Single edits to a minibinder against phosphoglycerate kinase

The target was phosphoglycerate kinase from Phyllobacteriaceae.

Target sequence: MNVSGTLDGKTVIVRADLVGGLTPEFGRYLAGLATSGARVAVLAGYGSPQGDFNAALSLRRFVKPLKEASGVPVRFVAECVGGGAEAGLADTPFGTIALLENVRFHPDERRLSRAFAIRLSALGDYFSAPGELPEPAAAWIGELAAMLPAPETNLTEPA

Starting binder sequence: SEAYLRGLEERFMRLLQLYIDGKLSEEGLRRFVAAVLEDGDKTEHIIRLARLAKEAQENRPEFEAIIDVLRKVFRRYSREAYEERMRRAA

Modelled complex:
């Protein structure tokens, strides 16, 4: 059954924990967003690159596990913010997932977290940060949640 | 057309400046944006950013980031709305 959803033509930004939170439950959540018509932009931090590129900490390694967990095509976008990320999302079909590069490579993720969140808000229409956040949570998460509405959906968010 | 979309963006930036300067109400800005975008969630995204710009006037890096995002986001949303109208008309 092909069910067109309430998110047709919408981009949903999802904060993920790709190490501990890449559960079947999370995969089903992402698949539900995609099935509802959304383009899903996944943002995550990984390791401690301290605001600089570190190939060992690139999120490219998570493309396959994310595809396996969600059952949805996943495209890697080598930037998380700005023109490169915007272009990468524009090339990502609705109903699929874009995994954006490690937010911790960007120095503003910690230094200017509100300005960083403002720039992230340009990437999508909705923001979801399912599951438990680490303590302390990176400030951009709360800032972005204040800027974009949560997706209007019947989907169960993972705990 | 491209000329139409450029005109909408220019008008938006003028109204945004008036709003930031306290010469246009938030509801006045919302009415223009809602008419162009025909999408409540996208309209409110623009309005939230406009509020942040008004609050951030004395913080130049934050203000500049917000203005840049507002221009980009409005440009994208207005084009999406235009293209959707064209699809419905076909």
């Amino acid at each position: 059954m092909n069910v067109s959803g309430t998110l047709d033509g919408k981009t949903v930004i999802v904060r993920a924990d790709l190490v501990g939170g890449l559960t079947p439950e999370f995969g089903r959540y992402l698949a539900g967003l995609a099935t509802s018509g959304a383009r899903v932009a996944v943002l995550a931090g990984y390791g401690s690159p301290q605001g600089d590129f570190n190939a060992a900490l690139s999120l490219r390694r998570f493309v396959k596990p994310l595809k396996e967990a969600s059952g949805v095509p996943v495209r890697f976008v080598a930037e998380c913010v700005g023109g490169g990320a915007e272009a990468g999302l524009a090339d990502t079909p609705f109903g699929t997932i874009a995994l954006l590069e490690n937010v911790r490579f960007h120095p503003d993720e910690r230094r200017l977290s509100r300005a960083f969140a403002i720039r992230l808000s340009a990437l999508g229409d909705y923001f979801s940060a399912p599951g438990e956040l680490p303590e302390p949570a990176a400030a951009w998460i709360g800032e972005l949640a204040a800027m974009l509405p949560a997706p209007e959906t019947n989907l169960t968010e993972p705990a | 057309s491209e000329a139409y979309l450029r005109g909408l963006e220019e008008r938006f930036m003028r109204l945004l400046q008036l709003y930031i300067d306290g010469k246009l109400s938030e509801e006045g800005l919302r009415r223009f944006v809602a008419a162009v975008l025909e999408d409540g969630d996208k309209t409110e995204h623009i309005i939230r950013l406009a509020r942040l710009a008004k609050e951030a006037q004395e913080n130049r890096p934050e203000f500049e980031a917000i203005i840049d995002v507002l221009r980009k986001v409005f440009r994208r949303y207005s084009r999406e709305a235009y293209e959707e109208r064209m699809r419905r008309a076909a």

Every structure and every effect on binding described here was predicted by computation, and none was measured.

The first trial changed H to E at position 45 of the binder, and the variant was predicted to bind worse than the starting design. In the binder's third helix, H45 had hydrogen-bonded to target S121 and rested against both S121 and L148. The glutamate variant could not be placed reliably on the target, so its contacts were unknown. A negative charge may have been unwelcome near the nonpolar L148 and acidic D125 of the target. The starting design remained the incumbent, the best design so far and the basis for the next edit.

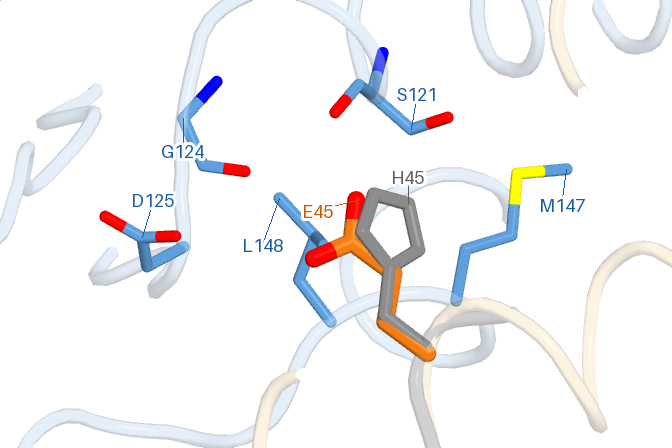
H to E at position 45, with the variant laid onto the starting design's pose, showing the old side chain in gray, the new one in orange and target S121, D125 and L148 in blue. In every panel, a dashed line is a polar contact in that particular model; the text goes by what most predictions agree on, which may be fewer bonds.

Predicted affinity following L to Q at position 49 was essentially unchanged. This third-helix leucine had only grazed target I118 and S121, and glutamine made similarly faint contact with S121 and M147. Elsewhere, binder A65 came against target I118, while binder H45 lost its contacts with target S121 and binder E55 lost its salt bridge to target R114. A side chain so lightly engaged could apparently become polar at little cost. The edit was not kept.

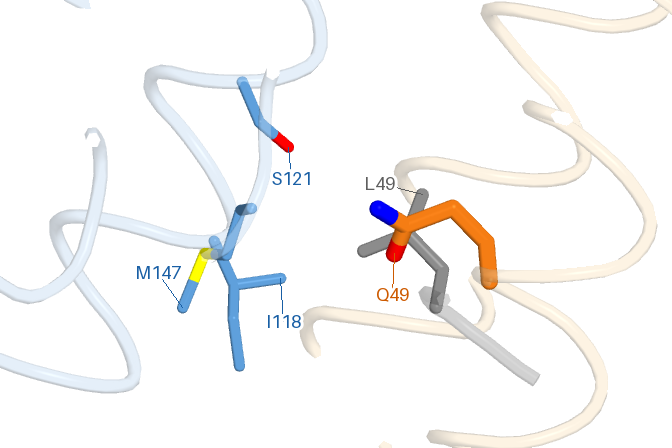
L to Q at position 49, with target I118, S121 and M147.

The variant with L to F at position 52 was modelled to bind about as well as the incumbent. Leucine and phenylalanine both lay against target M147 from the third helix, suggesting that either hydrophobic side chain suited the methionine and that the larger ring added little. The links from binder H45 to target S121 and from binder E55 to target R114 were again lost. Leucine was retained.

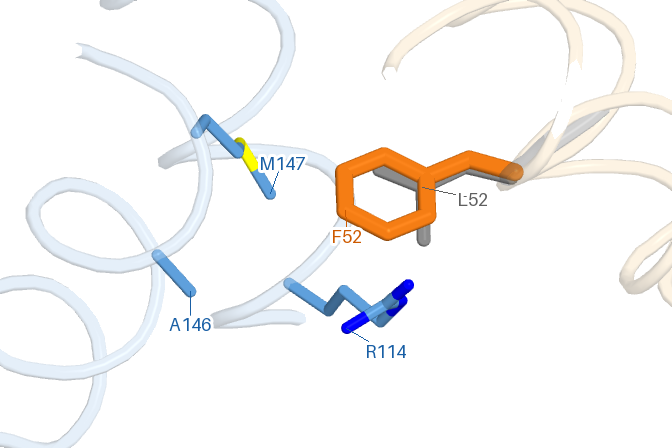
L to F at position 52, with target R114, A146 and M147.

The edit H to T at position 45 appeared inconsequential for predicted binding and was set aside. Threonine gave up the histidine's hydrogen bond to target S121 and only brushed M147, L148 and P149. Binder A65 gained contact with target I118, and binder V69 lost contact with target R119. Since a small neutral residue could stand in for histidine, the earlier result with glutamate more likely reflected the added charge than the missing ring.

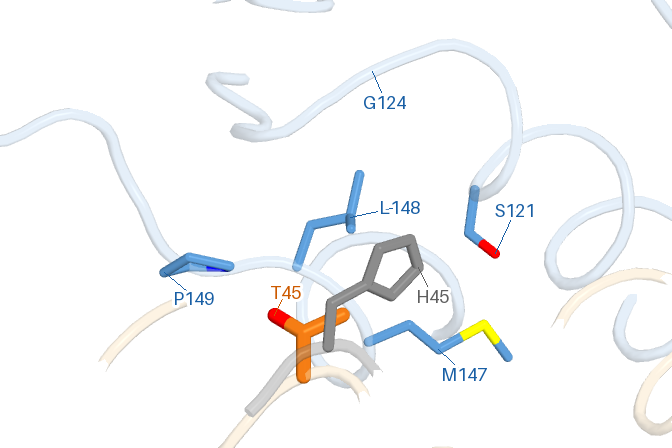
H to T at position 45, with target S121, M147, L148 and P149.

With Y to R at position 77, the modelled interface bound much as before. In the fourth helix, Y77 had formed a hydrogen bond with target D125, whereas arginine formed one with the backbone of target G124 and made no salt bridge to the aspartate. The salt bridge between binder E55 and target R114 also disappeared. One polar contact seemed to have been traded for another of similar worth, and the incumbent stood.

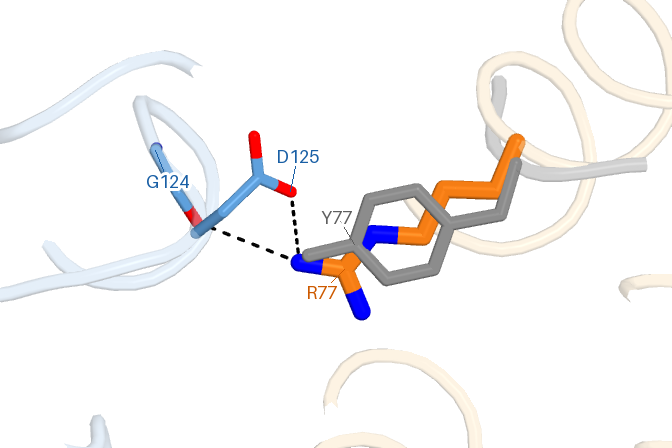
Y to R at position 77, with target G124 and D125.

Computed affinity after I to S at position 66 turned out much higher. In the fourth helix, I66 had pressed against target I118. Serine hardly reached that residue, and the neighboring binder A65 settled against it instead. The branched isoleucine may have held the helix away from the target, with a smaller side chain allowing a closer fit. The contacts alone did not account for the gain, however: the new A65 contact, and the accompanying losses of binder H45 with target S121 and binder E55 with target R114, had all occurred without benefit in the glutamine variant at position 49. The S66 variant became the incumbent.

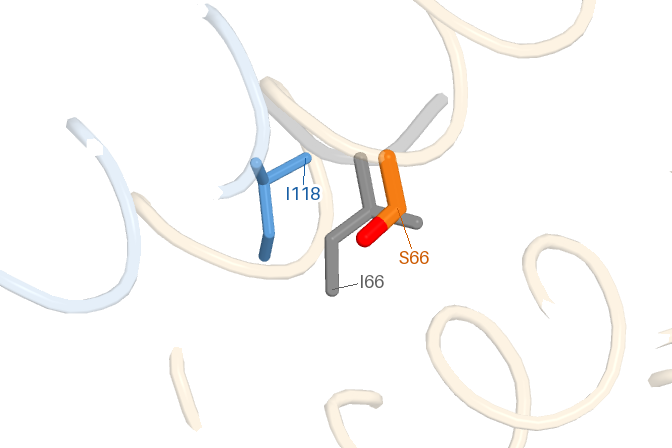
I to S at position 66, with target I118.

The variant with E to W at position 62 was predicted to be a far weaker binder than the new incumbent. E62, in the fourth helix, had lain against target R114 and A115 and formed a salt bridge with R114. Tryptophan still touched both residues but could not pair with the arginine's charge. The lost salt bridge, the bulk of the indole ring or both could have caused the decline. Glutamate was retained.

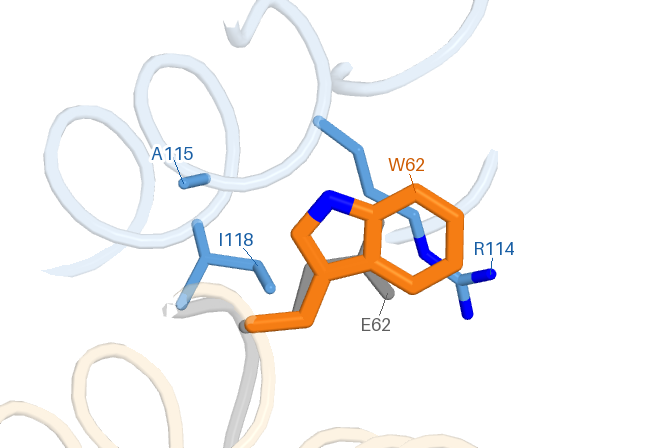
E to W at position 62, with target R114, A115 and I118.

Placed in the incumbent, S to F at position 66 seemed unfavorable to predicted binding. Phenylalanine restored substantial contact with target I118, which serine had only skimmed. Although pairing two hydrophobic side chains is often useful, both isoleucine and phenylalanine had now fared worse than serine, supporting the inference that there was little room here. Serine stayed.

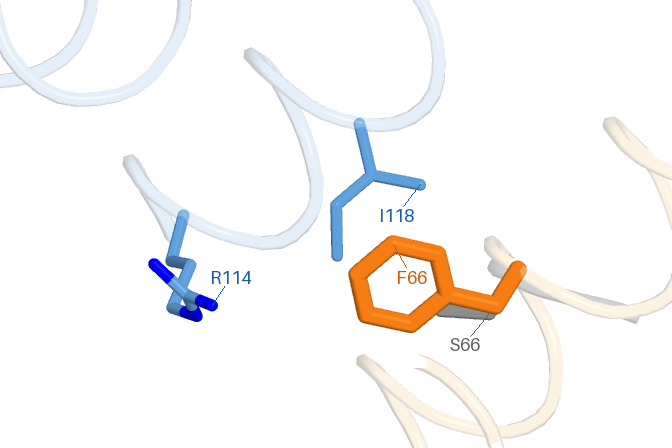
S to F at position 66, with target R114 and I118.

For R to K at position 48, the interface was computed to bind far better. In the incumbent, this third-helix arginine had leaned on target P149. Lysine instead lay along target M147 and donated a hydrogen bond to the backbone of A146. Binder D41 gained contact with target P149 and binder H45 recovered its hydrogen bond and packing with target S121, while binder Y77 lost its bond to target D125. Because the charge was conserved, the benefit probably came from shape, with the compact amine fitting where the broad guanidinium group did not. K48 was carried forward alongside S66.

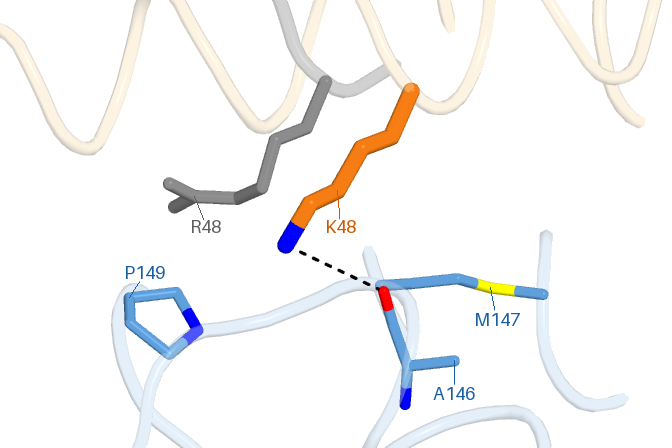
R to K at position 48, with target A146, M147 and P149.

Expected affinity following S to A at position 66 was about the same. Alanine made fuller contact with target I118 than serine had, with no changes elsewhere. The serine hydroxyl therefore seemed dispensable, and touching I118 was not harmful in itself. Small size best explained the results for all four residues at this position. The incumbent kept S66.

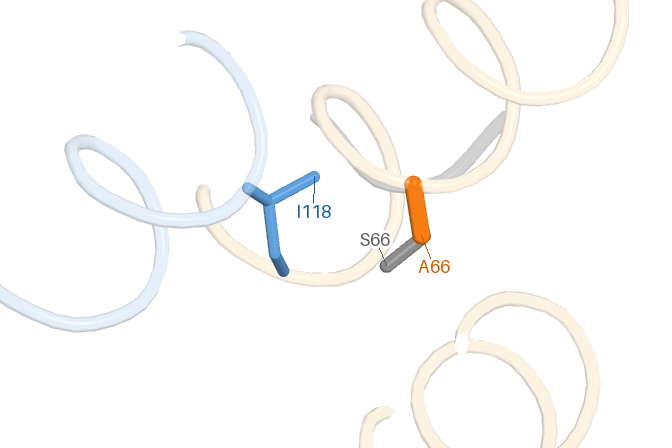
S to A at position 66, with target I118.

The variant carrying K to M at position 48 was a weaker predicted binder than the incumbent. Methionine preserved the contact with target M147 but had no donor for the backbone of A146. Binder L49 also lost contact with target I118. Other shifts looked helpful yet did not compensate: binder D41 met target Y126, binder Y77 regained its hydrogen bond to target D125, and binder E80 no longer sat near that like charge. Lysine, which was retained, apparently offered a useful combination of a slender chain and a small charged tip.

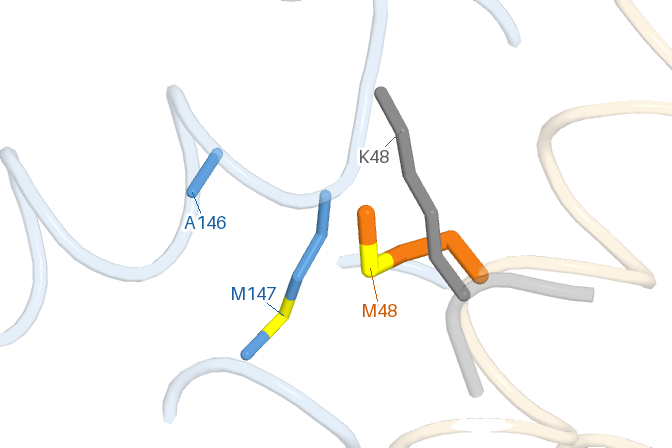
K to M at position 48, with target A146 and M147.

The edit K to R at position 42 appeared favorable to modelled binding. In the third helix, K42 had sat close to the like charge of target K10 with no compensating partner on the target. Arginine remained near K10 but also formed a salt bridge with target D125, plausibly through its longer reach and more numerous hydrogen-bond donors. In addition, binder D41 came against target Y126, and binder E80 was no longer close to D125. R42 joined K48 and S66 in the incumbent.

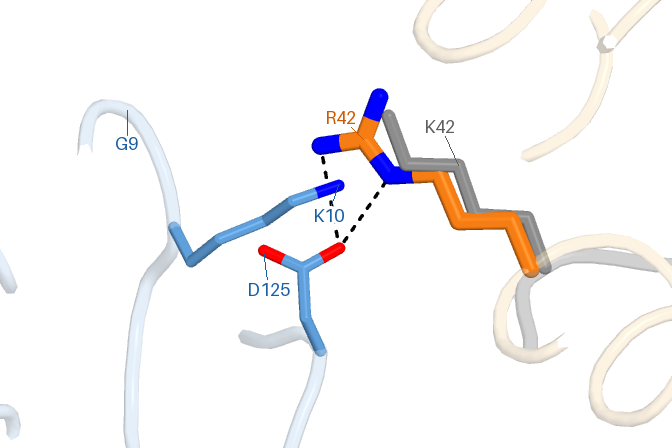
K to R at position 42, with target G9, K10 and D125.

With R to F at position 76, the interface was predicted to bind about equally well. R76, in the fourth helix, had donated a hydrogen bond to the backbone of target A122, and phenylalanine found no lasting contact with the target. That bond apparently contributed little, as can happen when water is an equally good partner. The edit was not adopted.

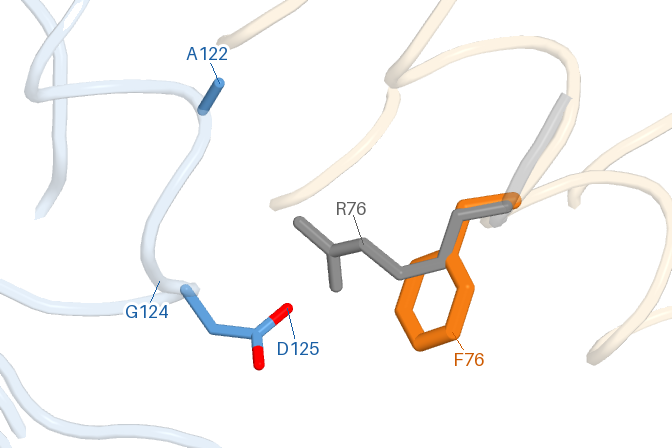
R to F at position 76, with target A122, G124 and D125.

Computed affinity following D to A at position 41 showed no clear change. The third-helix aspartate had hydrogen-bonded to target Y126 and nestled against Y126 and P149, whereas alanine scarcely reached either. The bond may have only just repaid the cost of taking water away from a carboxylate. The incumbent kept D41.

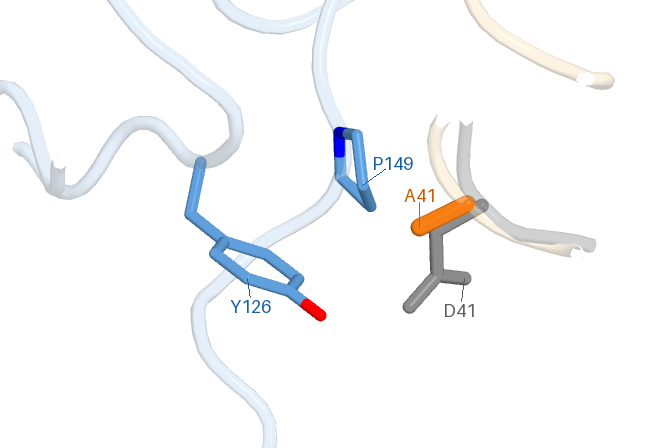
D to A at position 41, with target Y126 and P149.

The variant with K to E at position 72 was comparable to the incumbent in predicted binding. K72, in the fourth helix, had touched target E86 and formed a salt bridge with it, while glutamate placed a like charge nearby. The contacts did not explain why this reversal was tolerated, although screening by solvent could have weakened attraction and repulsion alike. Lysine was retained.

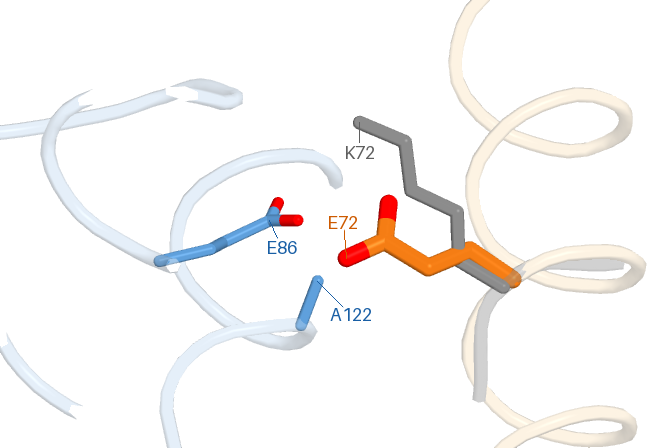
K to E at position 72, with target E86 and A122.

The best design overall combined I to S at position 66, R to K at position 48 and K to R at position 42. It was predicted to bind far better than the starting design, and its interface was modelled with confidence.

Final binder sequence: SEAYLRGLEERFMRLLQLYIDGKLSEEGLRRFVAAVLEDGDRTEHIIKLARLAKEAQENRPEFEASIDVLRKVFRRYSREAYEERMRRAA

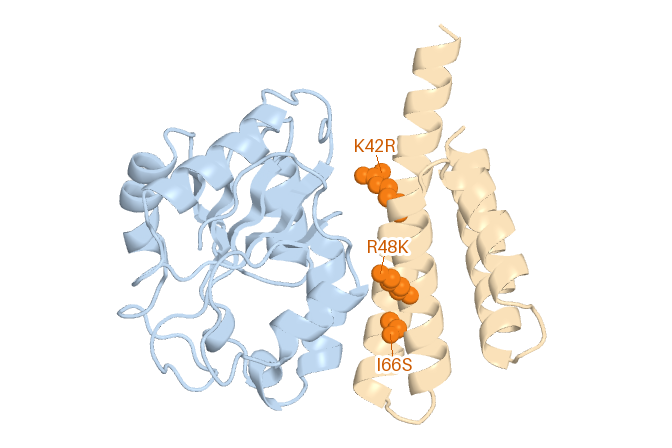
The final complex, with the target in pale blue, the binder in pale orange and binder R42, K48 and S66 as orange spheres.

The predictions favored a binder whose third and fourth helices covered target I118, A122 and M147 with nonpolar side chains, supplied by L49, L52, A65, V69 and V73. Of these, position 49 tolerated glutamine and position 52 phenylalanine, and the others were not varied. The clearest preferences were for a small residue, serine or alanine, at binder position 66 opposite target I118, lysine at 48 beside target M147, arginine at 42 within reach of target D125, and glutamate over tryptophan at 62 beside target R114. Neither the hydrogen bond from binder K48 to target A146 nor the salt bridge from binder E62 to target R114 persisted in the final model, so those residue preferences were better supported than the bonds proposed to explain them.

The predictions disfavored bulky side chains at binder position 66, tryptophan at 62, arginine or methionine at 48, and glutamate at 45, where histidine or threonine was acceptable. The polar contacts of binder positions 41, 72, 76 and 77 could each be altered with little computed effect, suggesting that a close fit at a few positions mattered more to this target than keeping every hydrogen bond and salt bridge.